Interviewer: A lone tyrosine stands out among the strands of this site, in a cohesin domain-containing protein from unclassified Acidobacteriota.

The target sequence is: MRVGSGPYTVPISVAGASRLSTITISVTYNPALVRVRSVQEGTFMRQGGIAPAFNSQVDEKSGRIDIVITRPGDQTGASTAGLLAAILLEPLAAGTGSLAVTGSATVPGGASAPLQFLPAGITVR

The starting minibinder is: MEIDLEYPDPHIARLPDGRVRVGMFPYRPDDEEERRRFREMMREFFKDPEELERVIEELERIVRREQ

Predicted starting complex, target first:
Amino acid sequence: MRVGSGPYTVPISVAGASRLSTITISVTYNPALVRVRSVQEGTFMRQGGIAPAFNSQVDEKSGRIDIVITRPGDQTGASTAGLLAAILLEPLAAGTGSLAVTGSATVPGGASAPLQFLPAGITVR
Amino acid sequence: MEIDLEYPDPHIARLPDGRVRVGMFPYRPDDEEERRRFREMMREFFKDPEELERVIEELERIVRREQ
């Protein structure tokens, strides 16, 4: 592996979706291990040609990333699977930490869509 | 330095429980072994191989843009 080559990419993917209208994701990481270079929009919530509102905030002190994606006025929602977002990371120090994910989602009309988050950890070596 | 994400058992990613699954799997398109590993893992996560290929193409565009 070449030092400084290509960003370390962490896609946030969804599967098994049915008519998602909004989604909020919070990712907690150890900011002593990695730095967030950027948060890039994926195309899942653009399904059907919708232009979603995509907002992200990174709190580097606490190691928290908040992503909010809304399909304004949409009565169809986004379904099946795809890329929600991509987090690009840079390593800072060797170590192991957790990568905790929480969030919520709704369907058109505002009812909750239940989410399952797959657990993850991060190792920098 | 190198970053690696630790995954749950990949078979857990295939076991739907009626909820929308949200997963984070590392992707490094410039390393052939990492590309193969990502595809293998993501086959357990995505039901349709075409969905997987579209996501991979999208990620490759993102990585090239950020280089």

How do they meet?

Designer: That tyrosine, target Tyr8, lies against the binder's first residues. Two binder strands pair with target strands, while helices cover the neighboring surface. All structures and binding effects here are computed judgments of a predicted interface, not measurements.

Interviewer: What do Phe45→Ile and Val63→Ile do in the binder's second and third helices?

Designer: This mutant is predicted to bind worse. Phe45 spans target Ser13, Val14, Ala15 and Leu118, whereas isoleucine keeps only Leu118. Position 63 shifts from target Pro7 to Thr9. The lost coverage may matter, but either replacement could be responsible.

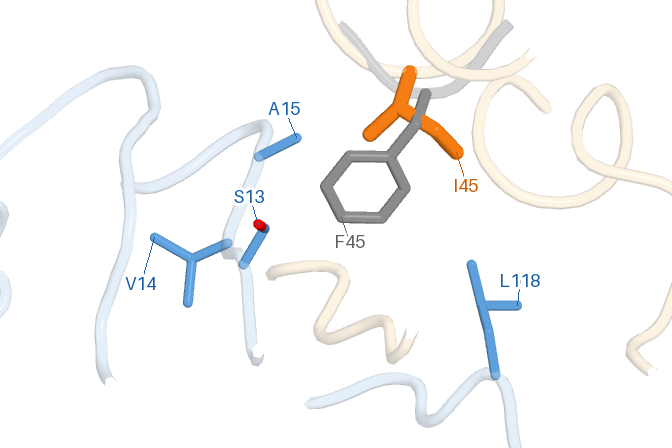
Phe45→Ile near target Ser13, Val14, Ala15 and Leu118, with the old side chain gray, the new one orange and target residues blue. Each close-up shows one of several predicted models, with close polar atoms joined by dashes; the description keeps to bonds found in a majority of the models.

Interviewer: And Glu6→Val, Pro8→Ala, Val22→Tyr and Leu59→Val?

Designer: Predicted binding is greatly reduced. The mutant cannot be placed reliably, so its contacts are unknown. Val22, in the second strand, originally sits against target Phe117, where tyrosine might be too bulky.

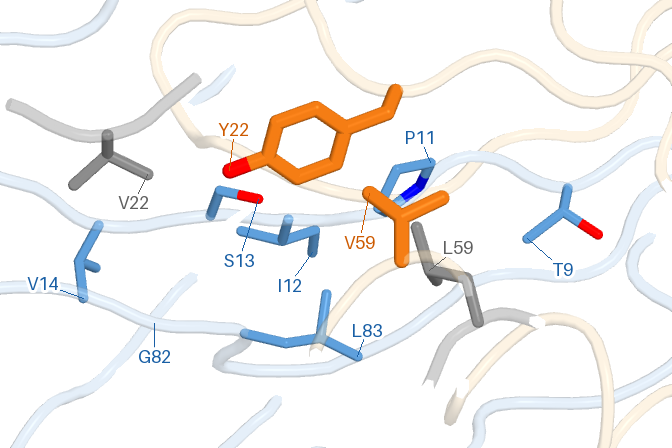
Val22→Tyr and Leu59→Val, overlaid on the earlier pose, near target Pro11, Ile12, Val14 and Leu83.

Interviewer: What about Leu5→Phe in the first strand, with Asp31→Ser?

Designer: They are predicted to be tolerated. Phenylalanine keeps target Val10 and Ile122 and adds Leu89 and Leu99, so this hydrophobic patch seems to have room. Loop position 31 makes no lasting contact either way.

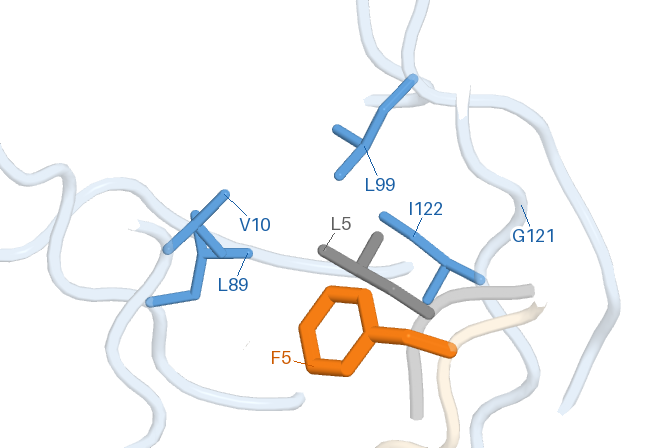
Leu5→Phe among target Val10, Leu89, Leu99 and Ile122.

Interviewer: Glu58→Tyr and Ile62→Leu, in the third helix?

Designer: Predicted binding is essentially unchanged. Tyrosine trades glutamate's hydrogen bonds to target Thr43 for one to the Glu41 backbone, perhaps an even exchange. Leucine, like isoleucine, rests against target Gln40.

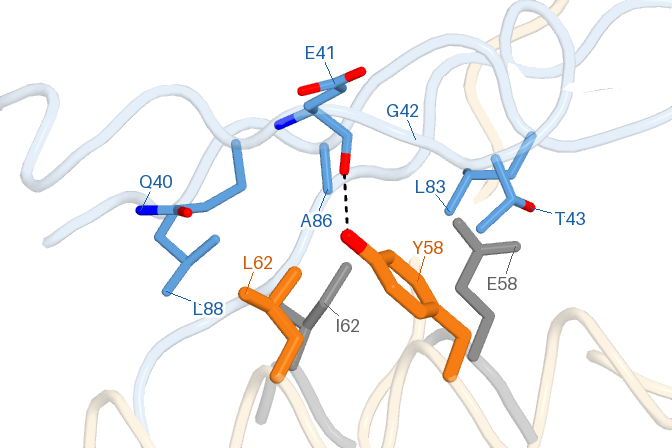
Glu58→Tyr and Ile62→Leu beside target Gln40, Glu41, Thr43 and Leu83.

Interviewer: How do Pro16→Glu, Val20→Ile, Arg21→Lys and Val22→Ile fare?

Designer: The mutant is predicted to bind better and becomes the best design so far. The second strand keeps its backbone pairing. Ile22 adds target Val14, and Lys21 hydrogen-bonds to target Gln116, although Ile20 loses target Leu20 and Glu16 has no stable partner. Isoleucine suits strands and may fill the space better, but the credit is shared.

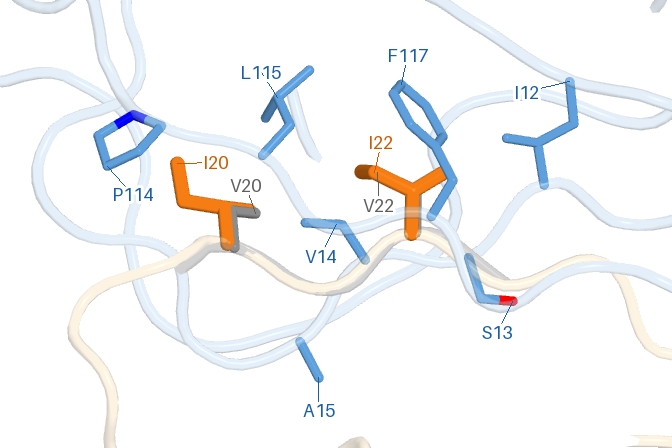
Val20→Ile and Val22→Ile against target Val14, Leu115 and Phe117.

Interviewer: On that design, Asp4→Asn and Arg65→Lys?

Designer: Predicted binding stays about level, so neither is kept. Asp4 has no persistent contact here, and asparagine only brushes the target strand around Thr123. In the third helix, lysine loses arginine's faint contact with target Gln40.

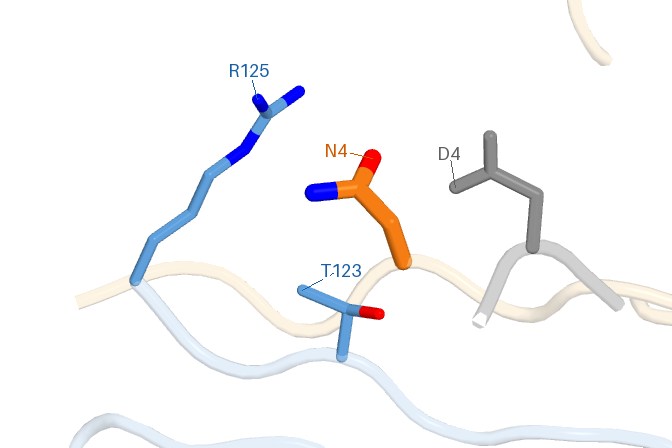
Asp4→Asn near target Thr123 and Arg125, with the old binder overlaid on the new pose.

Interviewer: What of Gly23→Val, in the second strand, with Phe45→Leu?

Designer: The pair is predicted to be tolerated, without gain. Valine keeps the backbone pairing with target Ser13 and reaches Leu118. Leucine gives up the same contacts that isoleucine does at 45, so either valine compensates or that loss matters little.

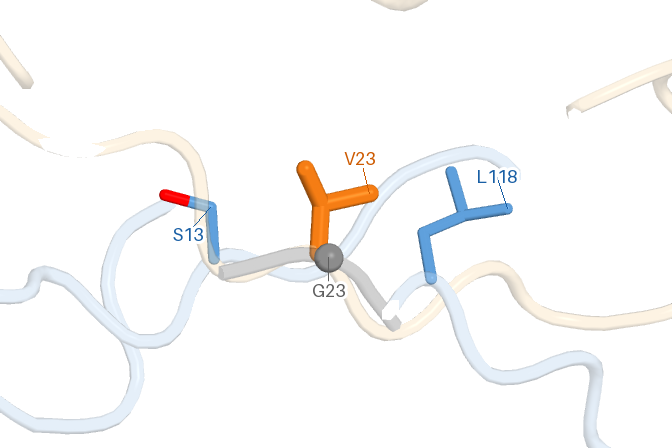
Gly23→Val beside target Ser13 and Leu118.

Interviewer: And Ile20→Glu, Pro26→Glu, Glu58→Tyr and Glu66→Tyr?

Designer: They are predicted to be severely damaging, and no dependable binding arrangement emerges. Glu20 would put a charge where isoleucine meets target Ala17 and Leu115, and Tyr66 could disrupt hydrogen bonds to target Ser38 and Gln40. Both explanations are conjecture.

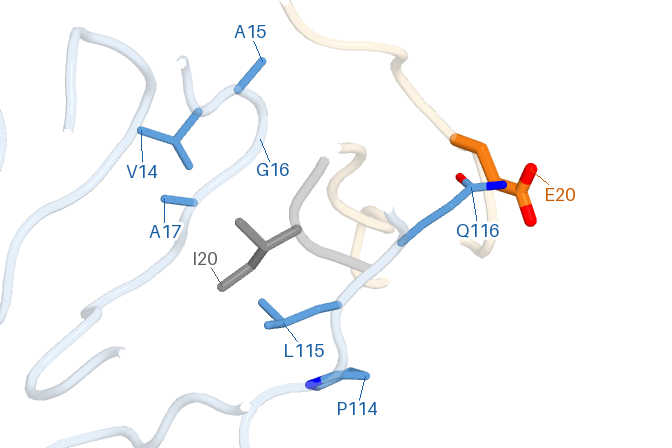
Ile20→Glu, overlaid on the earlier pose, near target Ala17, Pro114 and Leu115.

Interviewer: Gly23→Ala, with Pro26→Gly in the following loop?

Designer: Predicted binding is improved, and both carry forward. Alanine's methyl reaches target Leu118. Pro26 only skims the target, while glycine's backbone hydrogen-bonds to target Tyr8, as binder Leu5 now does too. Flexibility may help the loop settle, though neither replacement is isolated.

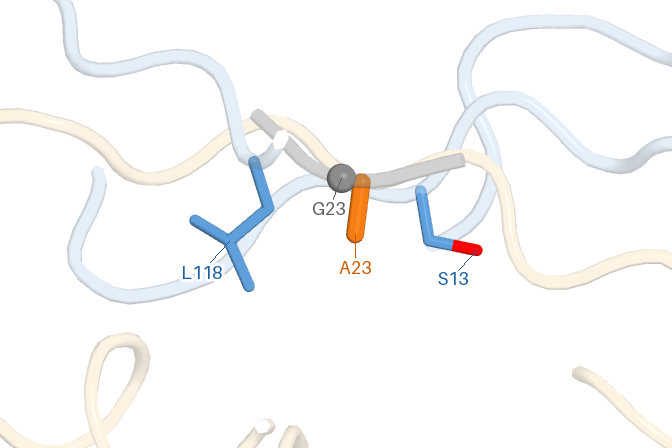
Gly23→Ala beside target Ser13 and Leu118.

Interviewer: What about Glu6→Thr in the first strand and Leu59→Val in the third helix?

Designer: This mutant is predicted to bind better, making it the best design so far. Thr6 still pairs with target Gly121, and Val59 still touches target Pro11 and Leu83. Binder Asp30 gains a hydrogen bond to target Gly6, but the contacts offer no clear explanation. Val59 alone seems unlikely to explain the earlier loss alongside Tyr22.

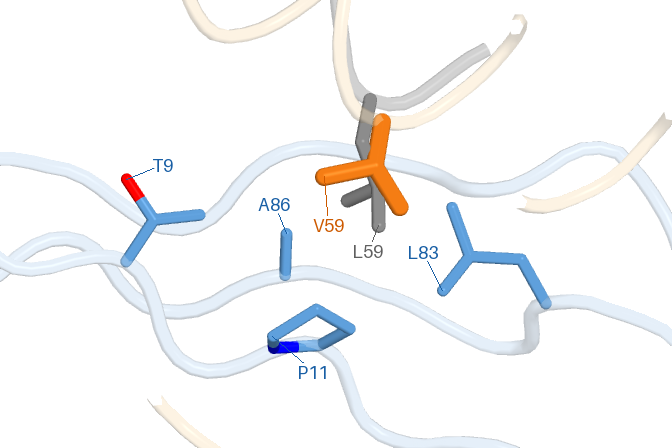
Leu59→Val near target Pro11 and Leu83.

Interviewer: Then Phe25→Tyr and Tyr27→Glu, after the second strand?

Designer: Predicted binding is reduced. Tyr25 keeps target Leu118 and adds a hydrogen bond to Pro119, but Glu27 loses both backbone pairing and side-chain contact with target Thr9. The first strand also loses contact with target Ile122. Those losses may outweigh the gain.

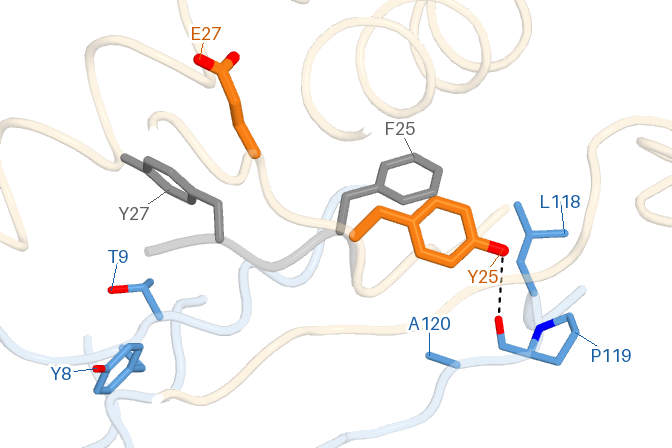
Phe25→Tyr and Tyr27→Glu near target Thr9, Leu118 and Pro119.

Interviewer: Phe46→Tyr, just past the second helix, with Ile62→Val?

Designer: The mutant is predicted to bind far worse. Phe46 nestles against target Ser13, Ala81 and Gly82. Tyrosine adds hydrogen bonds to the target backbone at Val14 and Gly82, while Val62 keeps Gln40 and binder Arg65 loses its bond there. Burying a hydroxyl may cost more than it returns, but that is uncertain.

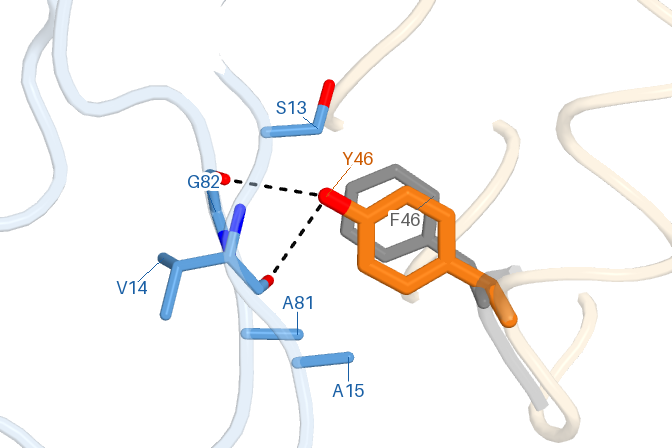
Phe46→Tyr among target Ser13, Val14, Ala15, Ala81 and Gly82.

Interviewer: How about Tyr27→Ile, with Met42→Gln in the second helix?

Designer: Predicted binding falls sharply. Ile27 keeps the contacts with target Thr9, and Gln42 turns a glancing contact with target Ser13 into a hydrogen bond. Binder Gly26 loses its bond to target Tyr8, but the contacts hardly account for so large a drop.

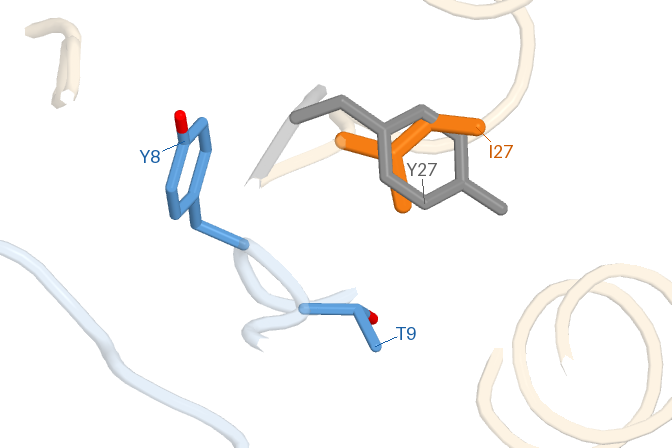
Tyr27→Ile beside target Tyr8 and Thr9.

Interviewer: And the loop replacements Gly26→His and Phe46→Leu?

Designer: They are predicted to be damaging. Histidine loses glycine's backbone bond to target Tyr8, and leucine only grazes the surface around target Ala81 that phenylalanine covers. Either could weaken the fit.

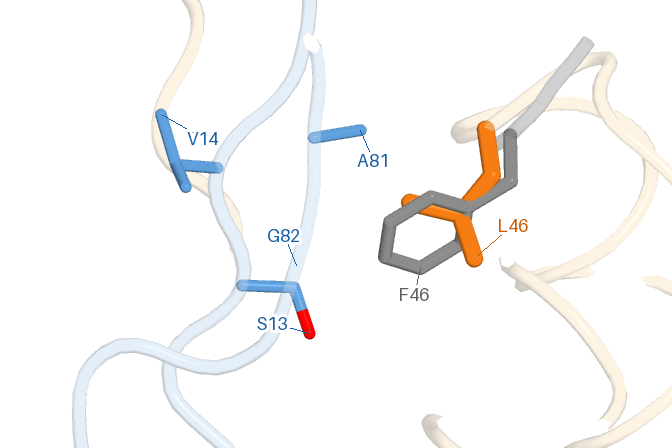
Phe46→Leu near target Ser13, Val14, Ala81 and Gly82.

Interviewer: What happens with Arg28→Ser, Glu34→Arg, Phe46→Pro and Glu58→Ala?

Designer: Predicted binding is much reduced. Ser28 still touches target Tyr8, but Arg34, in the second helix, brings positive charge near target Arg125. Pro46 loses most of the ring's contacts, and Ala58 cannot hydrogen-bond to target Thr43. Several penalties probably combine.

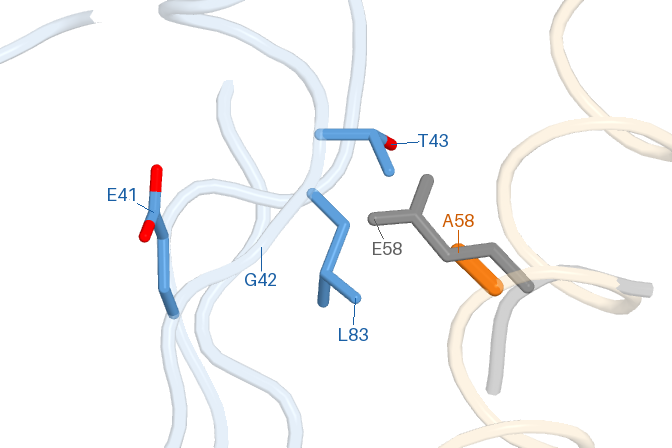
Glu58→Ala near target Thr43 and Leu83.

Interviewer: And Ile22→Glu with Phe45→Asn?

Designer: This mutant is predicted to bind far worse. Glu22 loses backbone pairing with target Gln116 and Leu118 and hardly reaches Val14 or Phe117. Asn45 retains only a trace of contact with target Ala15. Polar side chains seem poorly matched to these largely nonpolar surfaces.

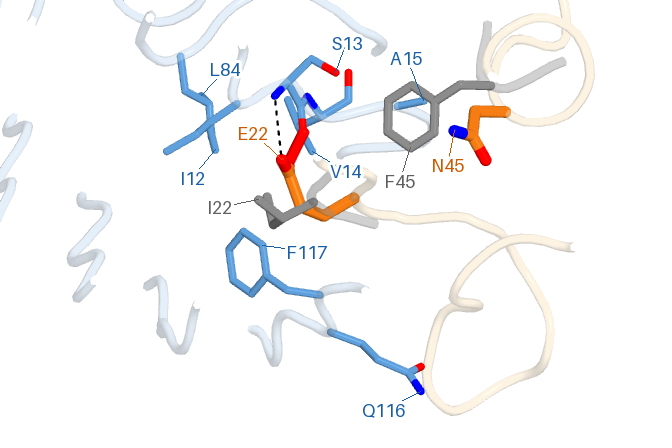
Ile22→Glu and Phe45→Asn near target Val14, Ala15, Gln116 and Phe117.

Interviewer: Which design is best overall?

Designer: The one carrying Glu6→Thr, Pro16→Glu, Val20→Ile, Arg21→Lys, Val22→Ile, Gly23→Ala, Pro26→Gly and Leu59→Val. It is predicted to bind far better than the start, with a confidently modelled interface.

Its sequence is: MEIDLTYPDPHIARLEDGRIKIAMFGYRPDDEEERRRFREMMREFFKDPEELERVIEEVERIVRREQ

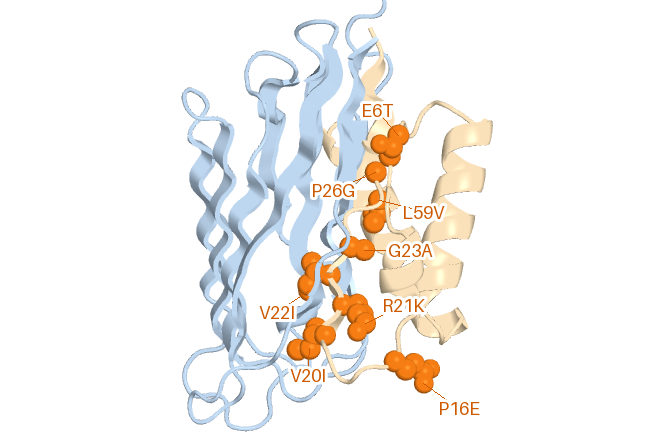
The final complex, with the target pale blue, the binder pale orange and side chains that differ from the start as orange spheres.

Interviewer: So what does this target want from a binder?

Designer: The predictions favor two paired strands with hydrophobic side chains. Binder Ile3 and Leu5 cover target Tyr8 and Ile122, Ile20 and Ile22 meet target Leu115 and Phe117, and Met24 reaches target Val10 and Ile12. They also favor alanine at binder position 23, glycine at 26, tyrosine at 27 and phenylalanine at 46, with a large nonpolar residue at 45. On the third helix, Glu58 and Glu66 supply polar partners for target Thr43, Arg37 and Gln40.

The predictions argue against charge at binder positions 20 and 22, a bulky ring at 22, and replacing Tyr27 or Phe46, though each of these appears only alongside other replacements. An added hydrogen bond is no guarantee of better predicted binding.